Engineer: How does a small protein grip a surface of exposed aromatic and aliphatic side chains bordered by polar ones? That is the problem at this site on an acyl dehydratase from Actinomadura.

The target sequence is: MTETEAIPAALAEVAPVERVATHLQAFLFSAATWNPHRIHYDRDYARHEGHPDVLVQSHLHACFISQALLNTVGDGARLVRFGWQNRAIACPGQRLVISGRAVAAASTGAGLRVDYELDERHESGEVAAVAWASVVLHARTSPLTRTRRRPS

The starting minibinder is: MDELIKLLMKLAGTKDKKRMKELAKEIRELVKDDPETKRQVDAFLASVEENAKKGIMYAYYFRP

A model of the two together, with the target as the first chain:
Amino acid sequence: MTETEAIPAALAEVAPVERVATHLQAFLFSAATWNPHRIHYDRDYARHEGHPDVLVQSHLHACFISQALLNTVGDGARLVRFGWQNRAIACPGQRLVISGRAVAAASTGAGLRVDYELDERHESGEVAAVAWASVVLHARTSPLTRTRRRPS
Amino acid sequence: MDELIKLLMKLAGTKDKKRMKELAKEIRELVKDDPETKRQVDAFLASVEENAKKGIMYAYYFRP
């Protein structure tokens, strides 16, 4: 059974967090994920293809965004839905700012589900990626930002 | 950083075990005074060595 809830204040925002991918990180991510696309690890190839440098991988953007969410909501939360969409390229060395907001909350049999919209932006404000996610906080182990008590 | 990435690409792209050892030595020398980089590189080099024991090589994925 699912019931709509007010969004707890402590969970309302994912405070802005900066991430900077490095060239080594981009190479190692390709190796770890068996991604053969040279545009992520071969600078000469990427420039020949018309990019300013190697490109940060789509999934590395997703890692940055999901980590920011999970760090905010804490160890008691479980990520149950995550999707993202890349909007602009990013290269190693560029500062990316991740932030987000809760857009809905619902009481479920597994606990409180909170739905988020997030983005990752360049310093200029240009959107590099957008994401949507849901977490479930287990009521027993969460700080219980829901303070509802039964009527006496 | 450019020189490190080029060496890592050469290492990942070669099947010759003698050249792999030579490249790994050069890479370790290059990063020995940068602890953060060395930590990441050592993890990668360990992965290369483990995969080679299993007959799995990066050369298929990191062609020049």

Analyst: All structures and changes in binding here are computed, with no measurement to confirm them. Initially, the binder's first and third helices cover the target's helical H23, L24, F27, L28 and A31, while its tail reaches the target's loop residues W34 and P36. Each trial makes one substitution in the working design, the best binder so far, and is judged against it.

Engineer: What does R to P at position 63 do?

Analyst: Predicted binding is reduced. The binder's R63, in the tail, only grazes target R38 and Y41. The proline variant cannot be placed reliably, so the cause is unclear, and arginine stays.

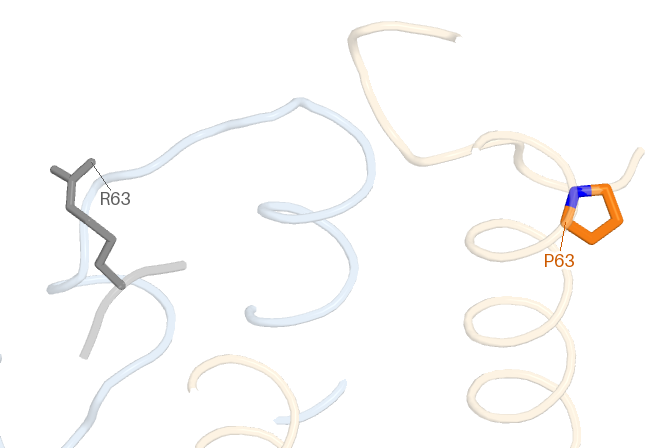
R to P at position 63, overlaid on the earlier pose, with no target residue close enough to draw; close-ups show old side chains gray, new ones orange and target residues blue. Only one of the repeated predictions is pictured each time, with dashes for its possible hydrogen bonds; the text follows the consensus of the predictions, so the two can differ.

Engineer: And R to Y at position 63?

Analyst: This is computed to be unfavorable. An aromatic ring replaces the flexible, charged side chain, but no dependable pose shows what becomes of the light contacts with target R38 and Y41. The starting design stands.

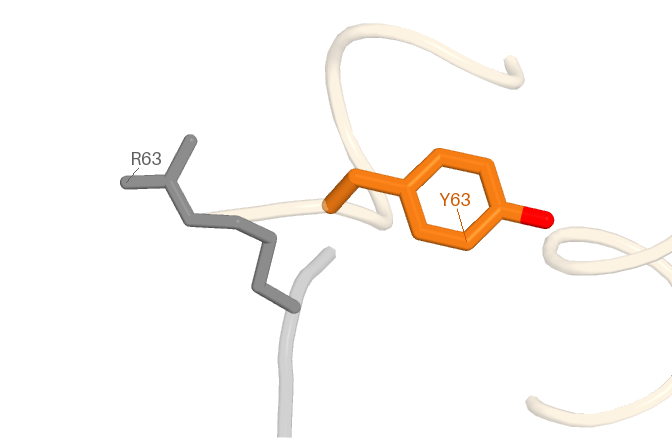
R to Y at position 63, with no target residue near enough to draw.

Engineer: What about M to H at position 57?

Analyst: Predicted binding is greatly improved, and this becomes the working design. Both residues merely brush target W34 from the binder's tail, so contacts don't explain the gain. The more polar histidine might favor a useful tail conformation, but that is conjecture.

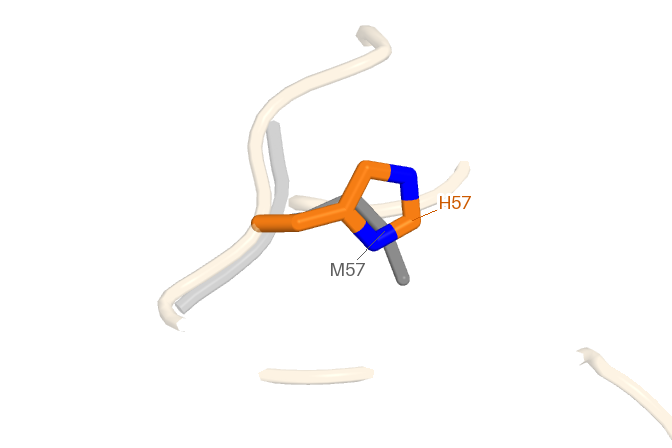
M to H at position 57, with no target residue within drawing range.

Engineer: With H57 in place, how does R to P at position 63 fare?

Analyst: It is predicted to weaken binding sharply. The backbone of binder R63 now hydrogen-bonds to target R38, whereas the proline variant has no trustworthy pose. Proline restricts the backbone, which may matter in this version of the tail. It is dropped.

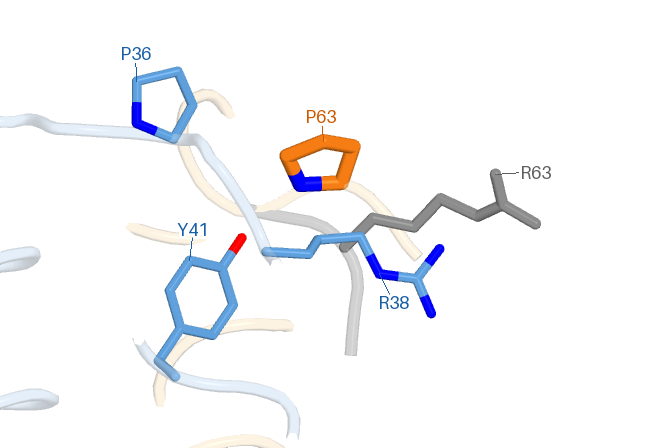
R to P at position 63, with target P36, R38 and Y41.

Engineer: What happens with N to Y at position 51?

Analyst: The substitution is computed to be strongly unfavorable and is discarded. Binder N51, on the third helix, lies at the fringe of target W34. A ring could in principle stack there, but the variant's placement is uncertain; perhaps the bulk doesn't fit.

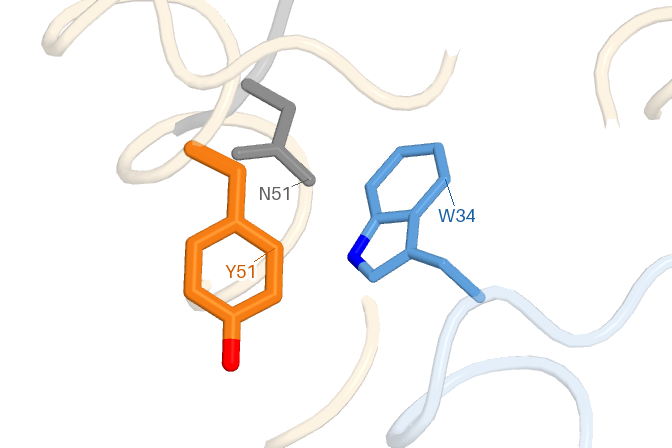
N to Y at position 51, overlaid on the earlier pose beside target W34.

Engineer: And V to K at position 41?

Analyst: Predicted binding is greatly reduced, so valine stays. Binder V41, also on the third helix, lightly touches target L24. With lysine, no clear binding arrangement emerges. A charge plausibly suits this nonpolar neighborhood poorly.

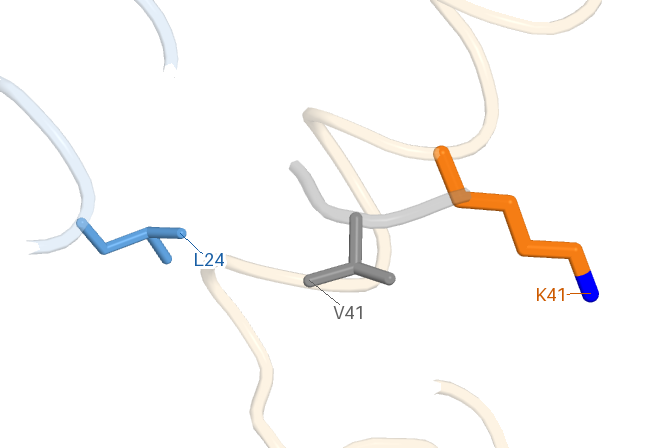
V to K at position 41, overlaid on the earlier pose beside target L24.

Engineer: How about I to L at position 5?

Analyst: This is predicted to weaken binding severely and is not kept. Binder I5, on the first helix, rests against target H23 and L24, while the leucine variant lacks a reliable pose. The two are isomers that branch differently, suggesting that shape matters here beyond hydrophobicity.

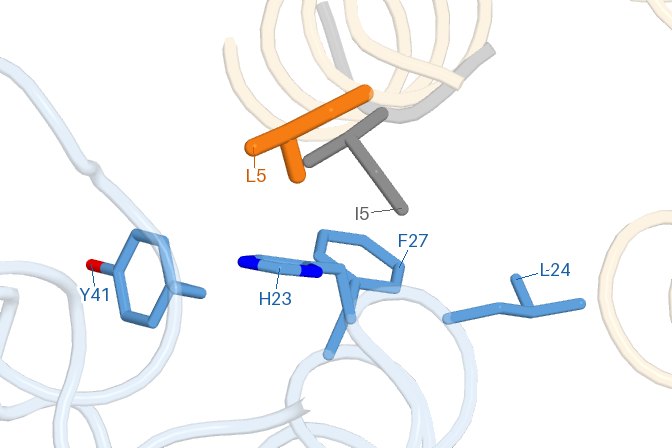
I to L at position 5, overlaid on the earlier pose with target H23, L24, F27 and Y41.

Engineer: What does A to L at position 12 give?

Analyst: Predicted binding is improved, and L12 joins H57 in the working design. Alanine, on the binder's first helix, scarcely reaches target F27; leucine lies against both F27 and target Y41, probably filling spare room beside those rings. Binder F62 also gains contacts with target W34 and N35, so the benefit may extend to the tail.

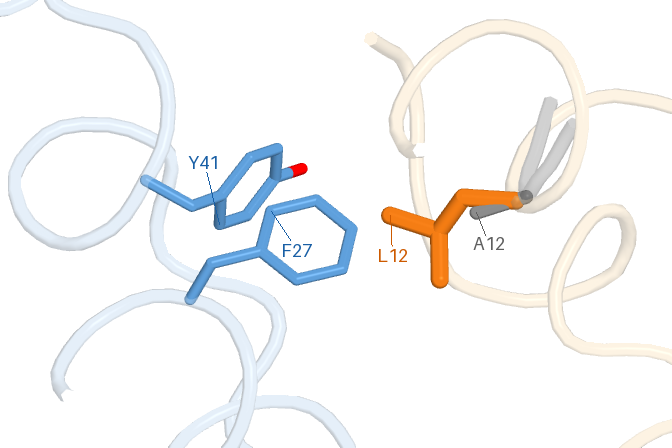
A to L at position 12, with target F27 and Y41.

Engineer: On that background, what about R to P at position 63?

Analyst: Predicted binding is essentially unchanged. Binder R63 makes backbone hydrogen bonds to target R38 and Y41; proline loses them but nestles against R38. Those bonds appear replaceable here, and proline's effect evidently depends on the rest of the binder. Arginine is retained.

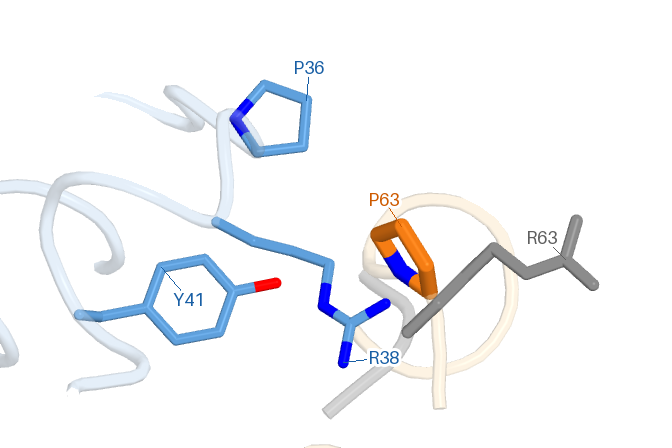
R to P at position 63, beside target P36, R38 and Y41.

Engineer: And F to Y at position 44?

Analyst: It is computed to be about neutral. From the binder's third helix, either ring meets target F27, L28 and A31. The added hydroxyl seems tolerated without contributing, and phenylalanine stays.

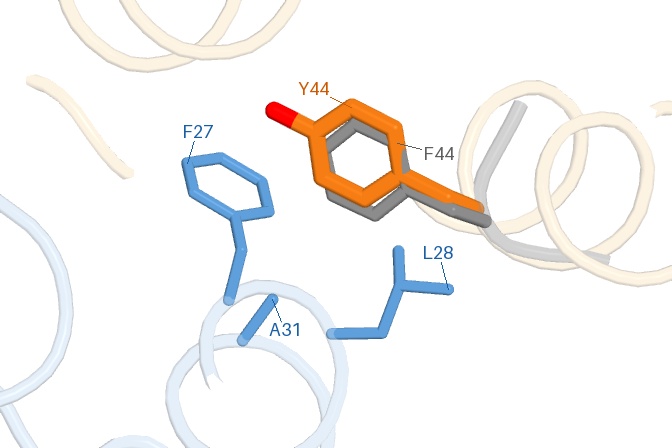
F to Y at position 44, with target F27, L28 and A31.

Engineer: What comes of Y to E at position 60?

Analyst: Predicted binding hardly moves. Neither residue holds a steady target contact from this spot in the tail, which may be why exchanging a ring for a charge matters so little. It is not adopted.

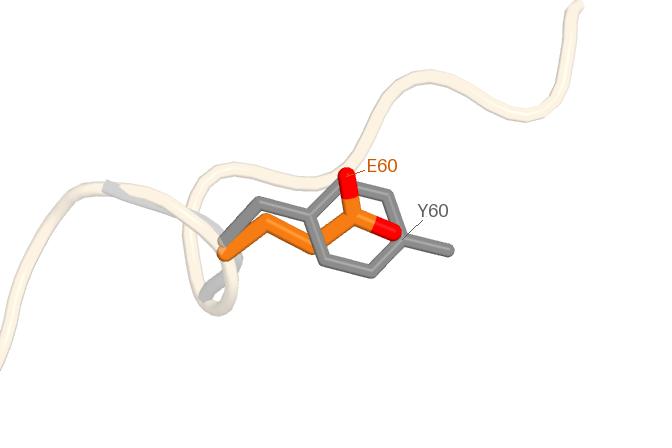
Y to E at position 60, with no target residue close enough to draw.

Engineer: How does R to A at position 39 turn out?

Analyst: Predicted binding stays about the same, as does the working design. Neither side chain on the binder's third helix engages the target consistently. Nearby, binder V41 loses its contact with target L24, at no evident cost.

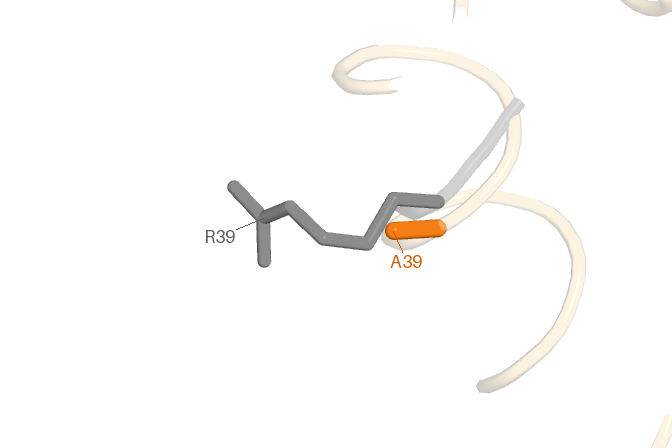
R to A at position 39, with no target residue near enough to show.

Engineer: What about I to W at position 5?

Analyst: It is computed to be unfavorable. Tryptophan keeps the contact with target H23 and reaches target F27 and Y41, but gives up L24. Taken with the leucine result, this suggests that isoleucine's particular fit counts for more than extra reach. I5 stays.

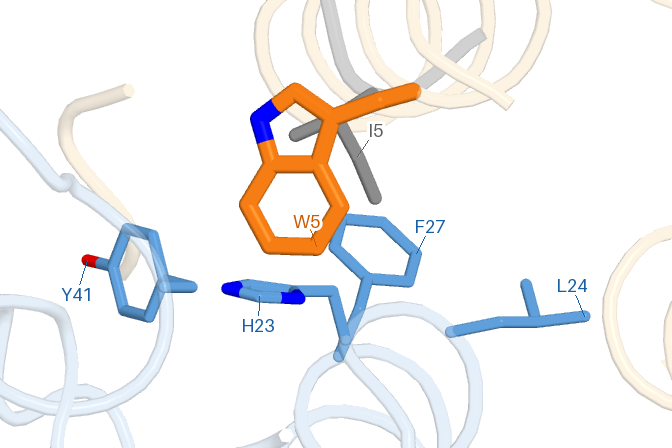
I to W at position 5, with target H23, L24, F27 and Y41.

Engineer: And R to Q at position 63?

Analyst: Predicted binding is effectively unchanged. Glutamine preserves the backbone hydrogen bonds to target R38 and Y41 and also leans against R38. The positive charge looks dispensable, but with no gain, arginine remains.

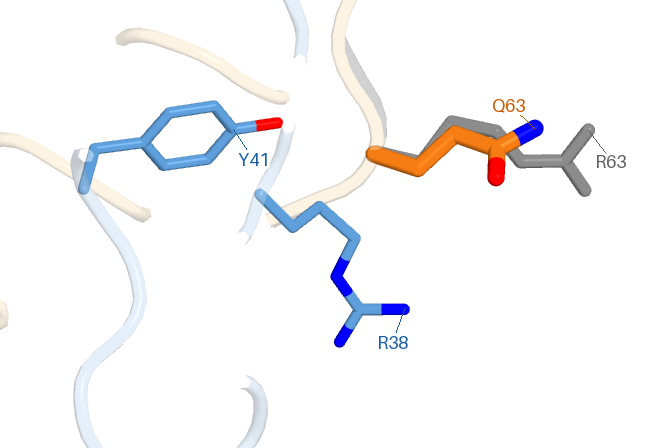
R to Q at position 63, with target R38 and Y41.

Engineer: What does Y to L at position 58 do?

Analyst: It is predicted to weaken binding greatly and is rejected. Binder Y58, in the tail, lies against target A31 and W34 and hydrogen-bonds to the backbone of A31. Leucine retains only the W34 contact. Being shorter and lacking a hydroxyl, it probably cannot anchor the tail as well, though this trial doesn't separate the ring's contribution from the bond's.

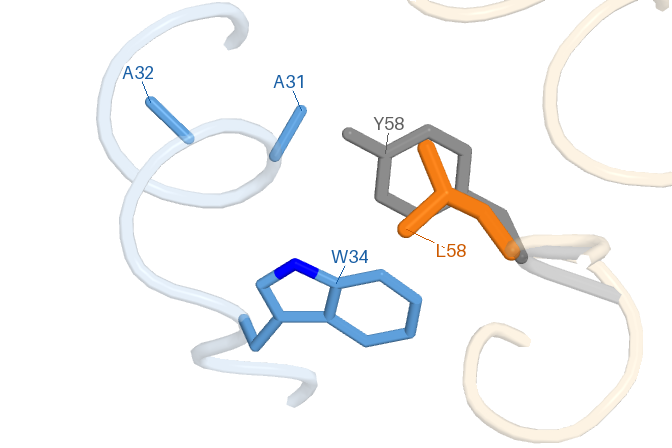
Y to L at position 58, with target A31, A32 and W34.

Engineer: How about I to M at position 56?

Analyst: The computed effect on binding is negligible. Both residues sit against target W34 from the binder's tail, so that broad ring seems to accept either nonpolar shape. Isoleucine is kept.

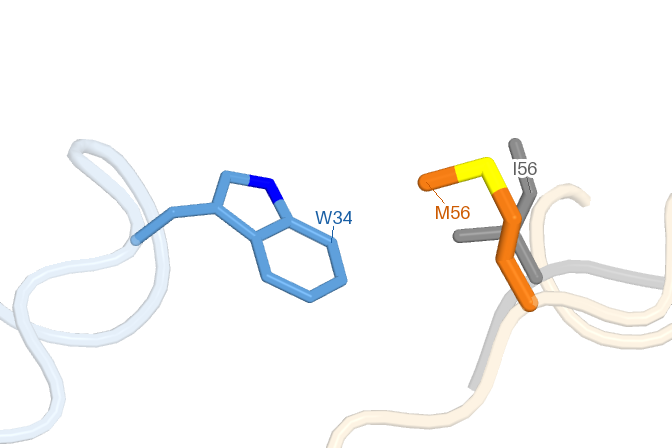
I to M at position 56, with target W34.

Engineer: And L to F at position 8?

Analyst: Predicted binding is reduced by a wide margin, and leucine stays. Binder L8, on the first helix, presses against target F27. The phenylalanine variant cannot be positioned with confidence; a larger, rigid ring may crowd this spot.

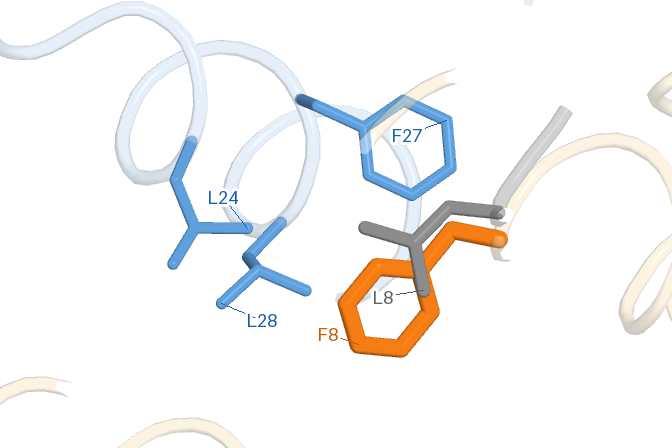
L to F at position 8, with target L24, F27 and L28.

Engineer: Which design comes out best overall?

Analyst: The one carrying M to H at position 57 and A to L at position 12. Its predicted binding is greatly improved over the start, and its interface is modelled with confidence.

Its sequence is: MDELIKLLMKLLGTKDKKRMKELAKEIRELVKDDPETKRQVDAFLASVEENAKKGIHYAYYFRP

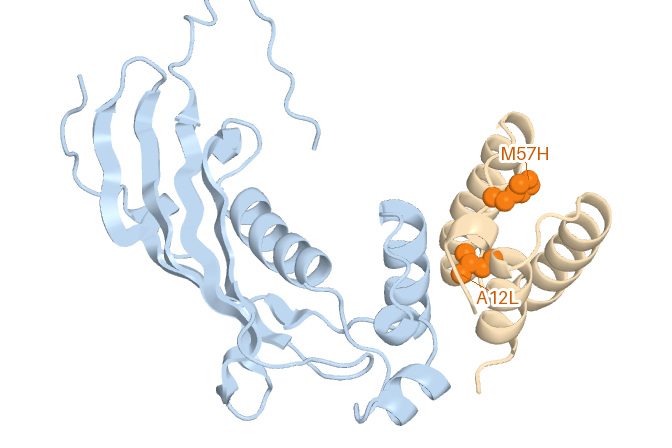
The final complex, with the target pale blue, the binder pale orange and the side chains that differ from the start as orange spheres.

Engineer: So what does this target want from a binder?

Analyst: The predictions favor closely fitted nonpolar side chains over the target's helical patch. Binder L4, I5 and V41 cover target L24, while binder L8, M9, L12 and an aromatic ring at position 44 surround target F27. Isoleucine is preferred at position 5, and leucine at 8 and 12.

In the tail, they favor tyrosine at 58, bonded to the backbone of target A31, and histidine at 57, for reasons still unclear. Isoleucine or methionine at 56 joins binder Y61 and F62 around target W34, though those two rings go untested. Positions 39 and 60 tolerate the changes tried, and 63 accepts glutamine.

They argue against leucine or tryptophan at binder position 5, phenylalanine at 8, lysine at 41, tyrosine at 51 or 63, and leucine at 58. Proline at 63 is risky, being neutral only once L12 is present.